# Editing a nanobody against a Curtobacterium prevent-host-death protein

Target, the prevent-host-death protein from Curtobacterium (possibly one domain of it): MTRRDGKPLVLTTKERSDDDEAVLDIAAQLIAAVTVNEHLPLHDRLAIPYPWLKMLSRADQQQFAREIVDVARGSFSLRQPRRLLLEMQAWRNSAEAIAAGWETTEPELLDEPVVVEKP

Starting nanobody, numbered sequentially along the chain: QVQLVESGGGLVQAGGSLRLSCAASGRTFRGYAMGWFRQAPGKEREIVGAIGRKGDSTYYADSVRGRVTISRDYAQNTVYLQMNSLKPEDTAVYYCAALPATIPVSELTEDEALYWGQGTQVTVSS

The predicted pose of the binder on its target:
């Protein structure tokens, strides 16, 4: 929507606006973690704003720290900042599943994989 | 991040069955919905179906409904596509994709895909 006085307006959804705010919050927390408390490993610094990281193994916490910084750089470089939000959600979802003891295994009891050749 | 590798494609006769596998490497597999897509030569890529991150919701395109089943195995980080009653029209390269878990499976499209596999060829002969 554009007004006559030359200042354009943007119409957006509440969901889009909330996502933009969430991305900015994540970016701020990542900057803080990278630049503050440098005597701690990065994954320990990230666990301060994201305490659910402690539900993951130590190896997974270290992997998160490497990946999330790279995702942030890449997503902002490509002007796709919502990619950072989605990756953070994927990590949080994984931690929640582990913390809840949730595990779904679909057994192969219904069908076997079969390559069927017809005469 | 996840990396996705499809397998199980091949040549099969019409009326036959085939199970595709999508092996995921990476620690966030449980955090994604997963989808299967296919692209026939000269056609646009289309969704085959999707499964939610918890495995309790599924979506199937009308062209395959009743003939395919998507399942996932969290212990092995794998998603399966079981295809039955195969038709020559099912001939395509089949792709696995990791998708956002916050969108209902019936609303997922390839535009939401975060990670793609390399694809596996399925050829159905008459």

All structures and binding effects here are computed, not measured, and may be mistaken.

1. The first variant changes R to Y at position 30, G to A at 31 and Y to L at 115, and predicted affinity falls. In the starting design's CDR1, R30 only grazes the target, while the G31 backbone hydrogen-bonds to target S94. In CDR3, Y115 rests against target R83 and hydrogen-bonds to E87, which a leucine side chain cannot do. The variant finds no reliable pose, and no single edit can be blamed.

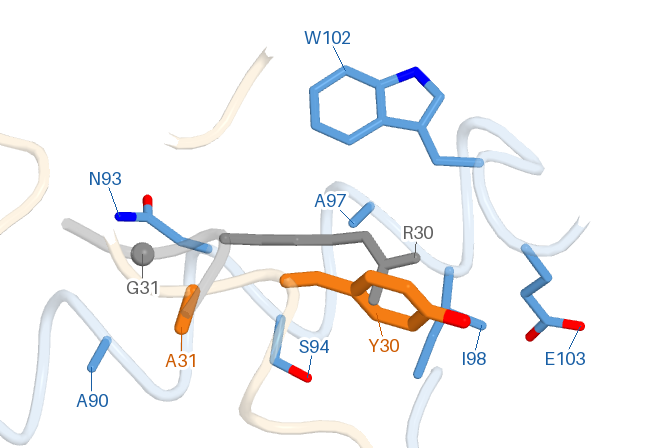
Positions 30 (R to Y) and 31 (G to A) near target S94, A97 and W102, with old side chains gray, new ones orange and target residues blue. Each close-up shows one of several predicted models, with close polar atoms joined by dashes; only those that persist from model to model count as bonds in the text.

2. Changing T to D at position 28, G to A at 31 and L to S at 114 also gives a poorer predicted binder. In the starting design, T28 lies against target A90 and W91, and L114 against R83 and L86. Both edits put more polar groups at these packing sites, but with G31 also altered and the binding mode uncertain, the cause stays open.

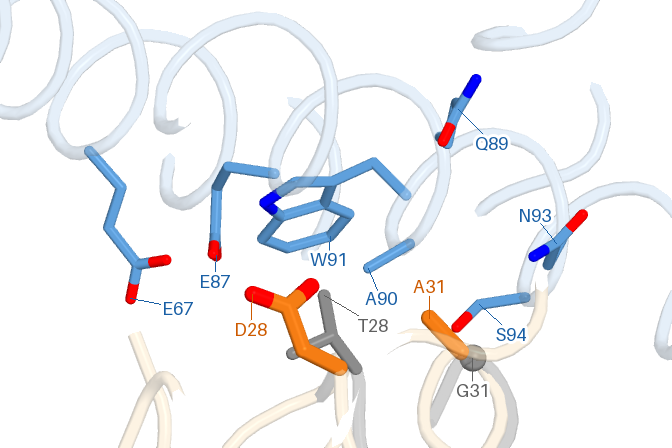
T to D at position 28 and G to A at 31, laid onto the earlier pose, near target A90, W91 and S94.

3. With G to P at position 31 alone, predicted affinity decreases. Glycine lets this part of CDR1 approach the target helix and hydrogen-bond to S94, whereas the proline variant has no dependable pose. Proline adds bulk, restricts the backbone and lacks an amide hydrogen, any of which could spoil such a close approach.

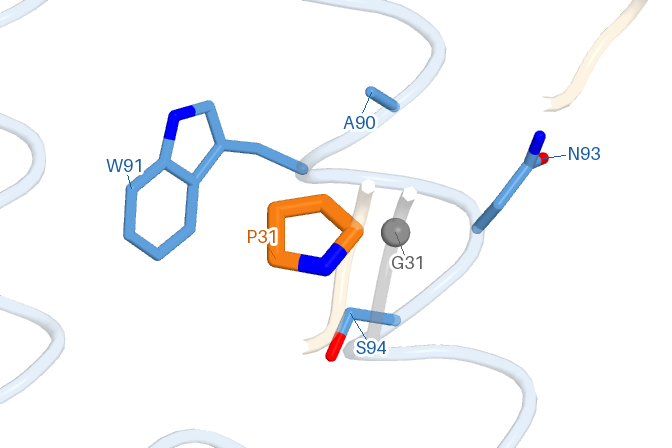
G to P at position 31, beside target A90, W91, N93 and S94.

4. The pairing of K to R at position 54 with L to W at 99 is disfavored by the calculation. K54 in CDR2 leans on target W102, while L99 in CDR3 makes no consistent target contact. Arginine keeps the charge and a bulky tryptophan might disturb the nanobody's own loops, but without a credible pose neither effect can be traced.

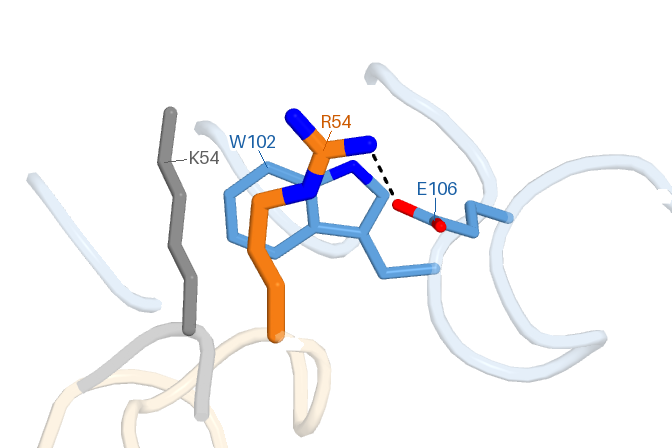
K to R at position 54, with target W102 and E106.

5. Made by itself, T to D at position 28 leaves predicted affinity about level. The side chain trades packing on target A90 and W91 for a hydrogen bond to S94. As the pose shifts, binder R27 gains a salt bridge to target E67 but stops packing on D60, and binder Q1 loses contacts with E67 and E87. Gains and losses seem to cancel, and the starting design remains the current lead.

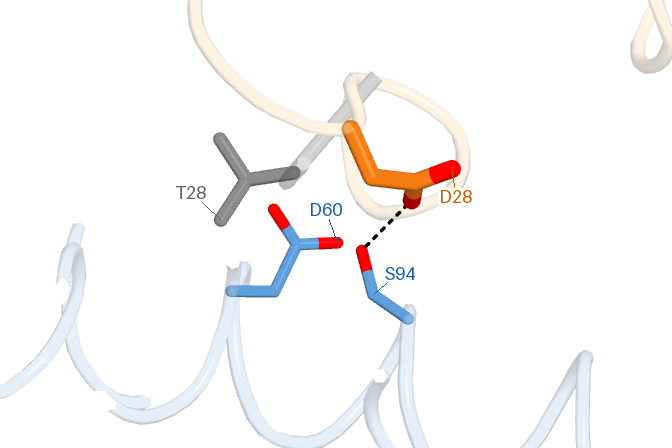
T to D at position 28, the old binder laid onto the new pose, with target D60 and S94.

6. Predicted affinity is lower with Y to M at position 32 and L to I at 114. Y32 in CDR1 hydrogen-bonds to target E87 and covers A90, and methionine has neither its hydroxyl nor its ring. Isoleucine stays hydrophobic but branches nearer the backbone, where L114 hydrogen-bonds to target R83. No convincing pose emerges, and either edit could be responsible.

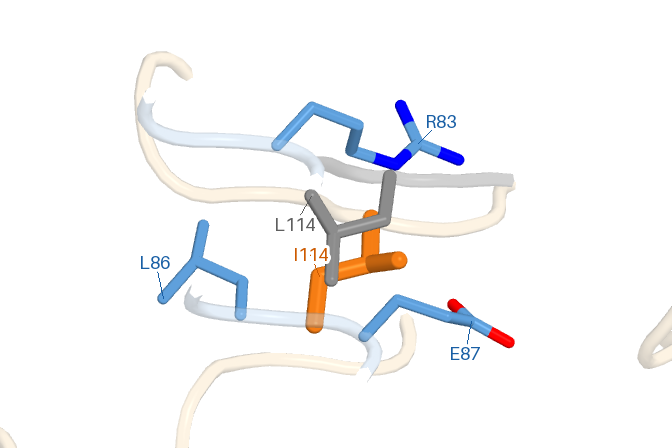
L to I at position 114, near target R83, L86 and E87.

7. A single edit, P to R at position 100, makes predicted affinity fall. P100 in CDR3 sits against target L86, and the arginine variant cannot be placed with confidence. A compact, nonpolar ring probably suits that leucine better than a long cation does, particularly with target R82 and R83 nearby.

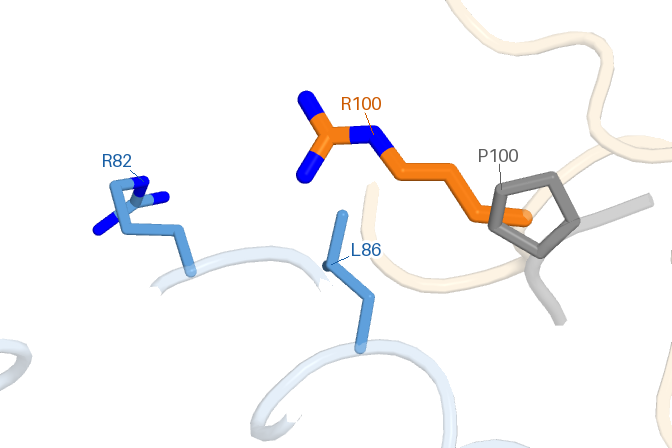
P to R at position 100, with target R82 and L86.

8. With R to W at position 53 and T to S at 102, predicted affinity rises sharply. In CDR2, R53 packs only against target N93, while W53 reaches N93, E96 and W102. The broad indole ring plausibly fills the space between the helix and the following loop. Binder position 102 just brushes target L86 and Q89 either way. The contacts point toward the tryptophan, though this variant cannot separate the two edits. Both enter the current lead.

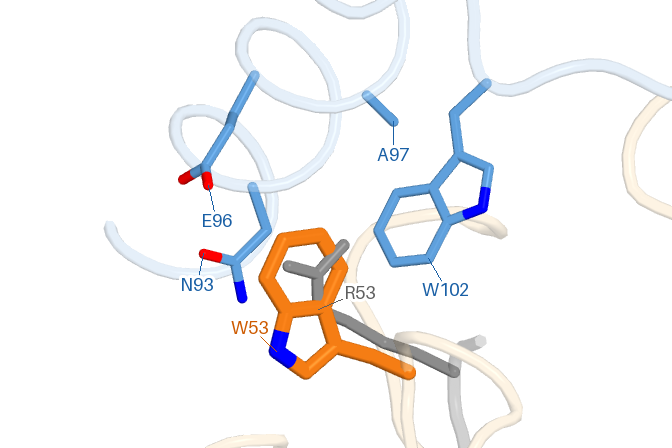
R to W at position 53, among target N93, E96, A97 and W102.

9. The next variant changes W to R at position 53 while keeping S102, and predicted affinity decreases. Arginine still touches target N93 and forms a salt bridge with E96, but it gives up packing on E96 and W102. The pose shifts, and binder R30 loses its packing and salt bridge with target E103. This isolates a benefit of W53 and suggests that broad aromatic contact is worth more here than an ion pair.

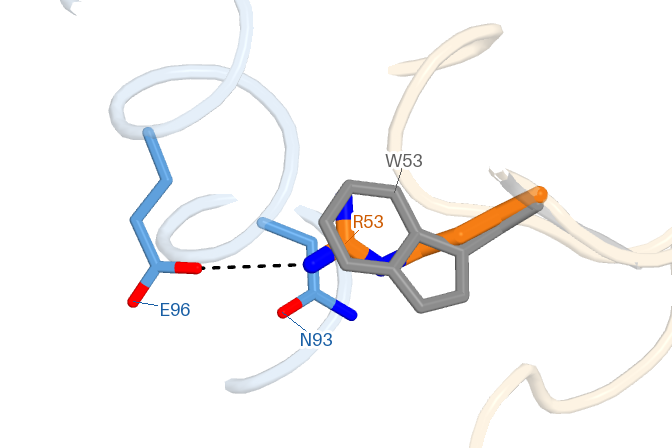
W to R at position 53, the old binder laid onto the new pose, with target N93 and E96.

10. Changing Y to S at position 115 yields a much poorer predicted binder. In the current lead, Y115 both packs against target E87 and hydrogen-bonds to it; with serine, no trustworthy pose remains. Serine keeps a hydroxyl, so the likely requirement is a hydroxyl held far out on a ring. That would also fit the leucine in variant 1.

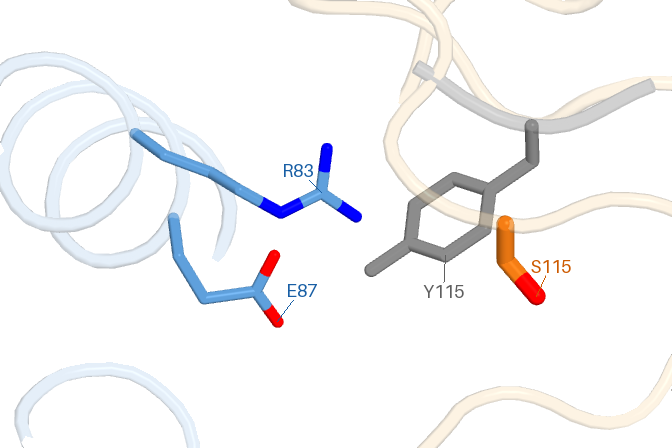
Y to S at position 115, near target R83 and E87.

11. With S to T at position 57, predicted affinity increases. S57 in CDR2 has no lasting target contact, whereas T57, one methyl group larger, packs against target V116. The pose shifts, binder D56 and T58 gain backbone hydrogen bonds to the backbone of target V114, and T58 meets P113. Threonine favors extended backbones, so it may help CDR2 pair with the target's C-terminal tail like a β-strand. T57 joins the current lead.

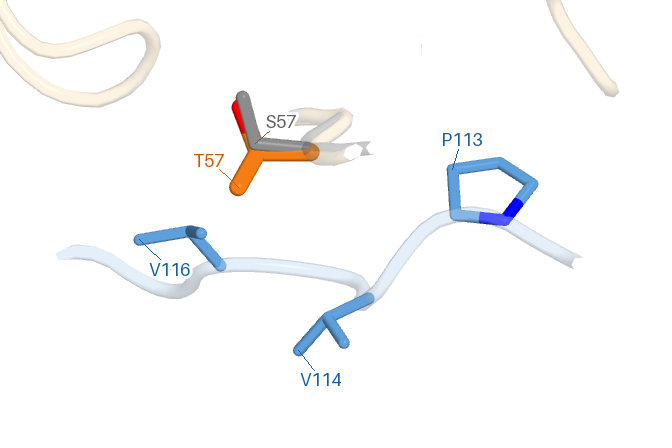
S to T at position 57, the old binder laid onto the new pose, with target P113, V114 and V116.

12. The edit Y to S at position 59 is disfavored by the calculation. Y59 lies against target K118, while serine makes no stable contact. The pose moves, and the binder loses the D56 bond to V114, the T57 packing on V116 and the T58 packing on P113. The ring therefore seems to help hold the tail along CDR2.

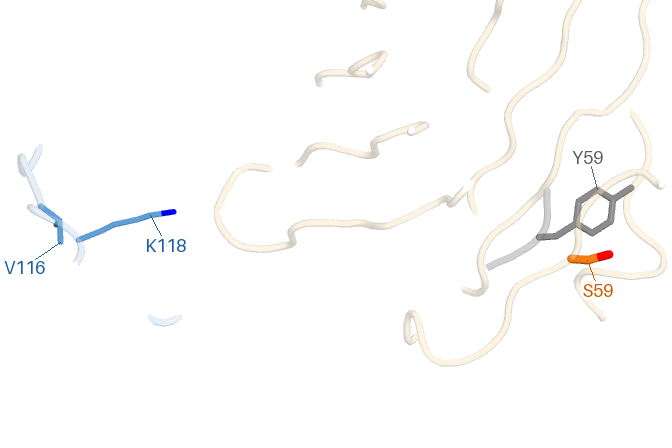
Y to S at position 59, near target V116 and K118.

13. This variant combines R to W at position 30, G to V at 31 and T to V at 58, and predicted affinity falls steeply. In the current lead, R30 forms a salt bridge with target E103, the G31 backbone bonds to N93 and S94, and T58 pairs with the backbone of V114 and V116. The variant has no well-defined pose. Losing the charge and crowding position 31 are both plausible causes, and the edit at 58 cannot be excluded.

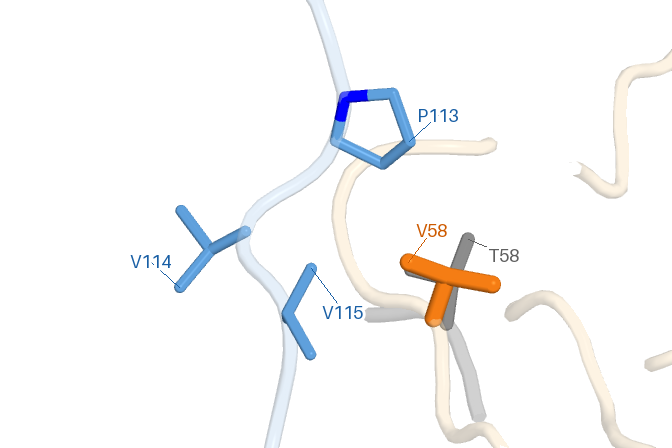
T to V at position 58, beside target P113, V114 and V115.

14. For Y to I at position 32, T to H at 58 and L to Y at 114, predicted affinity is lower. The nanobody takes a different pose, in which I32 and Y114 no longer hold the target around E87 and R83. H58 abandons the tail, bonding to the backbone of target E103 and packing on E103 and T104. These new contacts apparently fail to replace the old ones, though the edits cannot be judged individually.

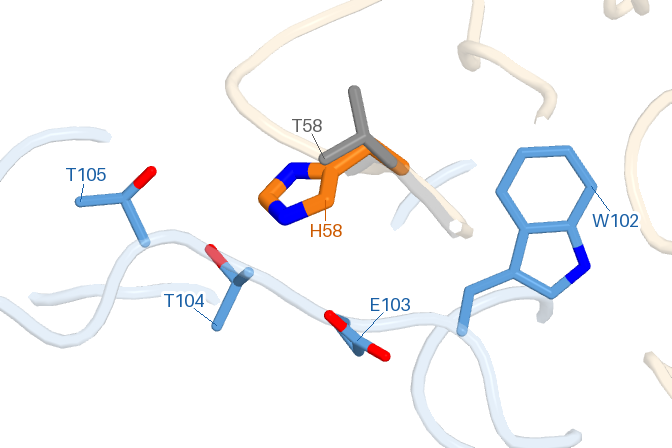
T to H at position 58, the old binder laid onto the new pose, with target W102, E103, T104 and T105.

15. Changing R to Y at position 27 makes predicted affinity fall a long way. R27 in CDR1 packs against target D60, Q63 and W91, forms a salt bridge with D60 and bonds through its backbone to S94. Tyrosine touches L56, D60, W91, S94 and I98 but loses both polar links. Added hydrophobic contact seems a poor substitute for a positive charge beside this acidic patch.

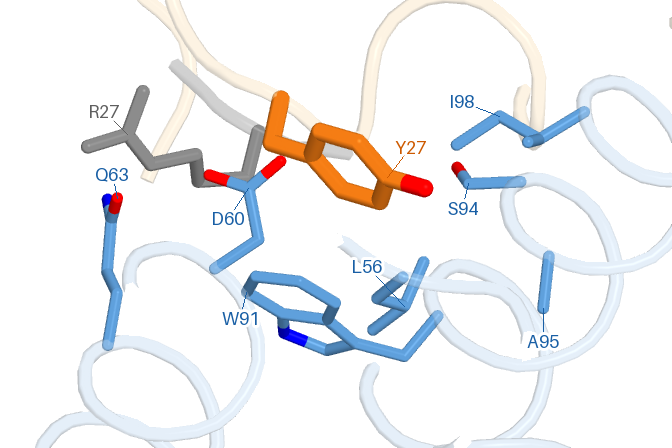
R to Y at position 27, among target L56, D60, Q63, W91, S94 and I98.

16. Together, T to V at position 28, S to R at 102 and L to P at 114 give a poorer predicted binder. V28 preserves the packing on target A90 and W91, R102 has no steady partner, and P114 keeps R83 but loses L86. In the shifted pose, binder R27 gains a salt bridge to target E103 but leaves W91, R30 leaves A97, and D56 loses its bond to V114. The losses are scattered and implicate no one edit.

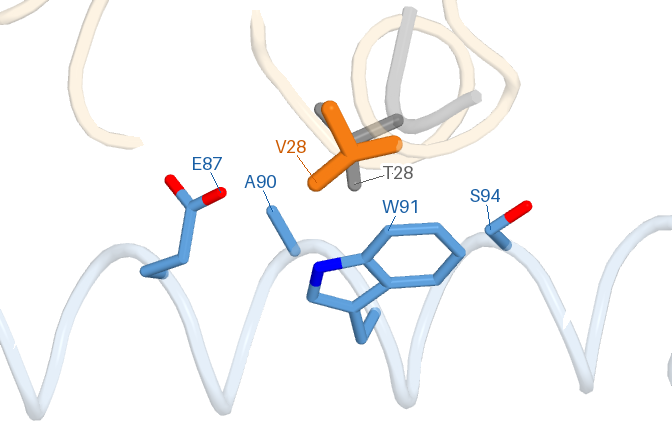
T to V at position 28, near target E87, A90, W91 and S94.

17. With T to N at position 28, predicted affinity decreases. Asparagine keeps target W91, loses A90 and adds a backbone hydrogen bond to S94, while binder D73 picks up target P107. Aspartate also gave up A90 in variant 5, with no clear cost in that earlier design, so the contacts do not fully explain this result.

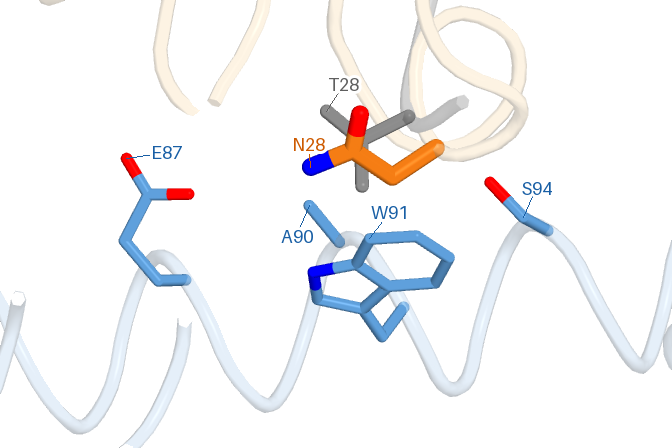
T to N at position 28, with target E87, A90, W91 and S94.

18. The combination of G to K at position 26, A to S at 33 and M to S at 34 is favored by the calculation. None of these CDR1 positions holds the target steadily beforehand, and afterward only K26 skims D60 and Q63. Binder T28 gains packing on target S94, while R30 loses A97. A positive charge near D60 or a resettled loop could help, but the contacts offer no clear explanation. All three edits enter the current lead.

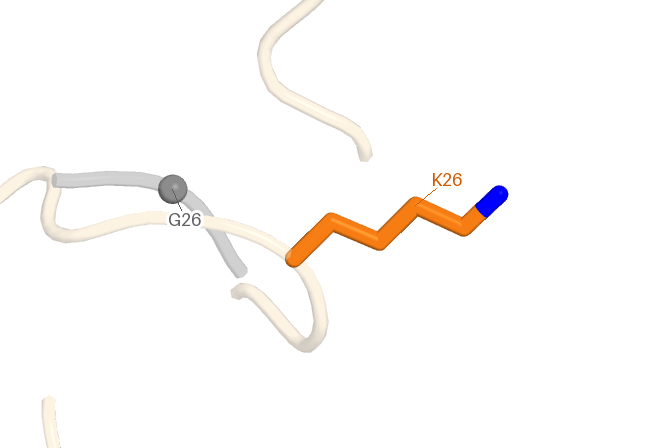
G to K at position 26, the old binder laid onto the new pose, with no target residue close enough to be drawn.

Variant 18 is the best design overall, with predicted affinity far higher than at the start and a confidently modelled interface. It carries K26, S33, S34, W53, T57 and S102.

Final sequence: QVQLVESGGGLVQAGGSLRLSCAASKRTFRGYSSGWFRQAPGKEREIVGAIGWKGDTTYYADSVRGRVTISRDYAQNTVYLQMNSLKPEDTAVYYCAALPASIPVSELTEDEALYWGQGTQVTVSS

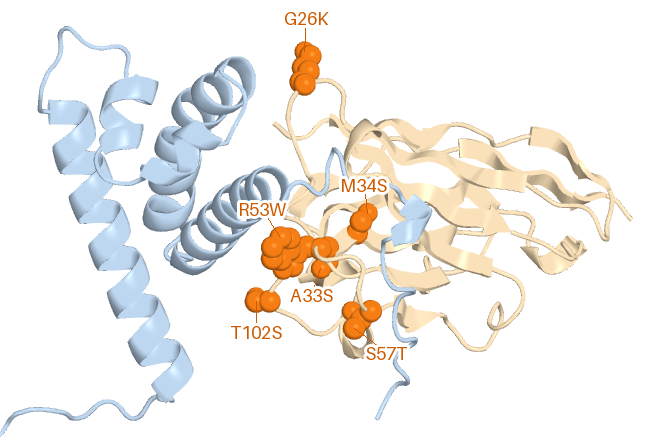
The final complex, with the target pale blue, the binder pale orange and side chains that differ from the start as orange spheres.

The predictions favor a binder that grips both the target's helical face and its tail. On the helical face, they favor arginine at binder position 27 for the acidic patch of D60 and E67, the latter being its final salt-bridge partner. They also favor glycine at 31 against target N93 and S94, compact proline at 100 against L86, and tyrosine at 115 for E87. Binder R30, Y32 and L114 contact target E103, E87 and R83 respectively, but are only edited in combinations, so the case for keeping them is weaker.

In CDR2, the predictions favor tryptophan at 53 against target N93 and W102, threonine at 57 against V116, and tyrosine at 59 against K118, with the backbone of binder D56 and T58 paired to the tail. They disfavor shrinking the tyrosines at 59 and 115, replacing G31, putting arginine at 53 or 100, placing asparagine at 28, and trading the charge of R27 for an aromatic ring.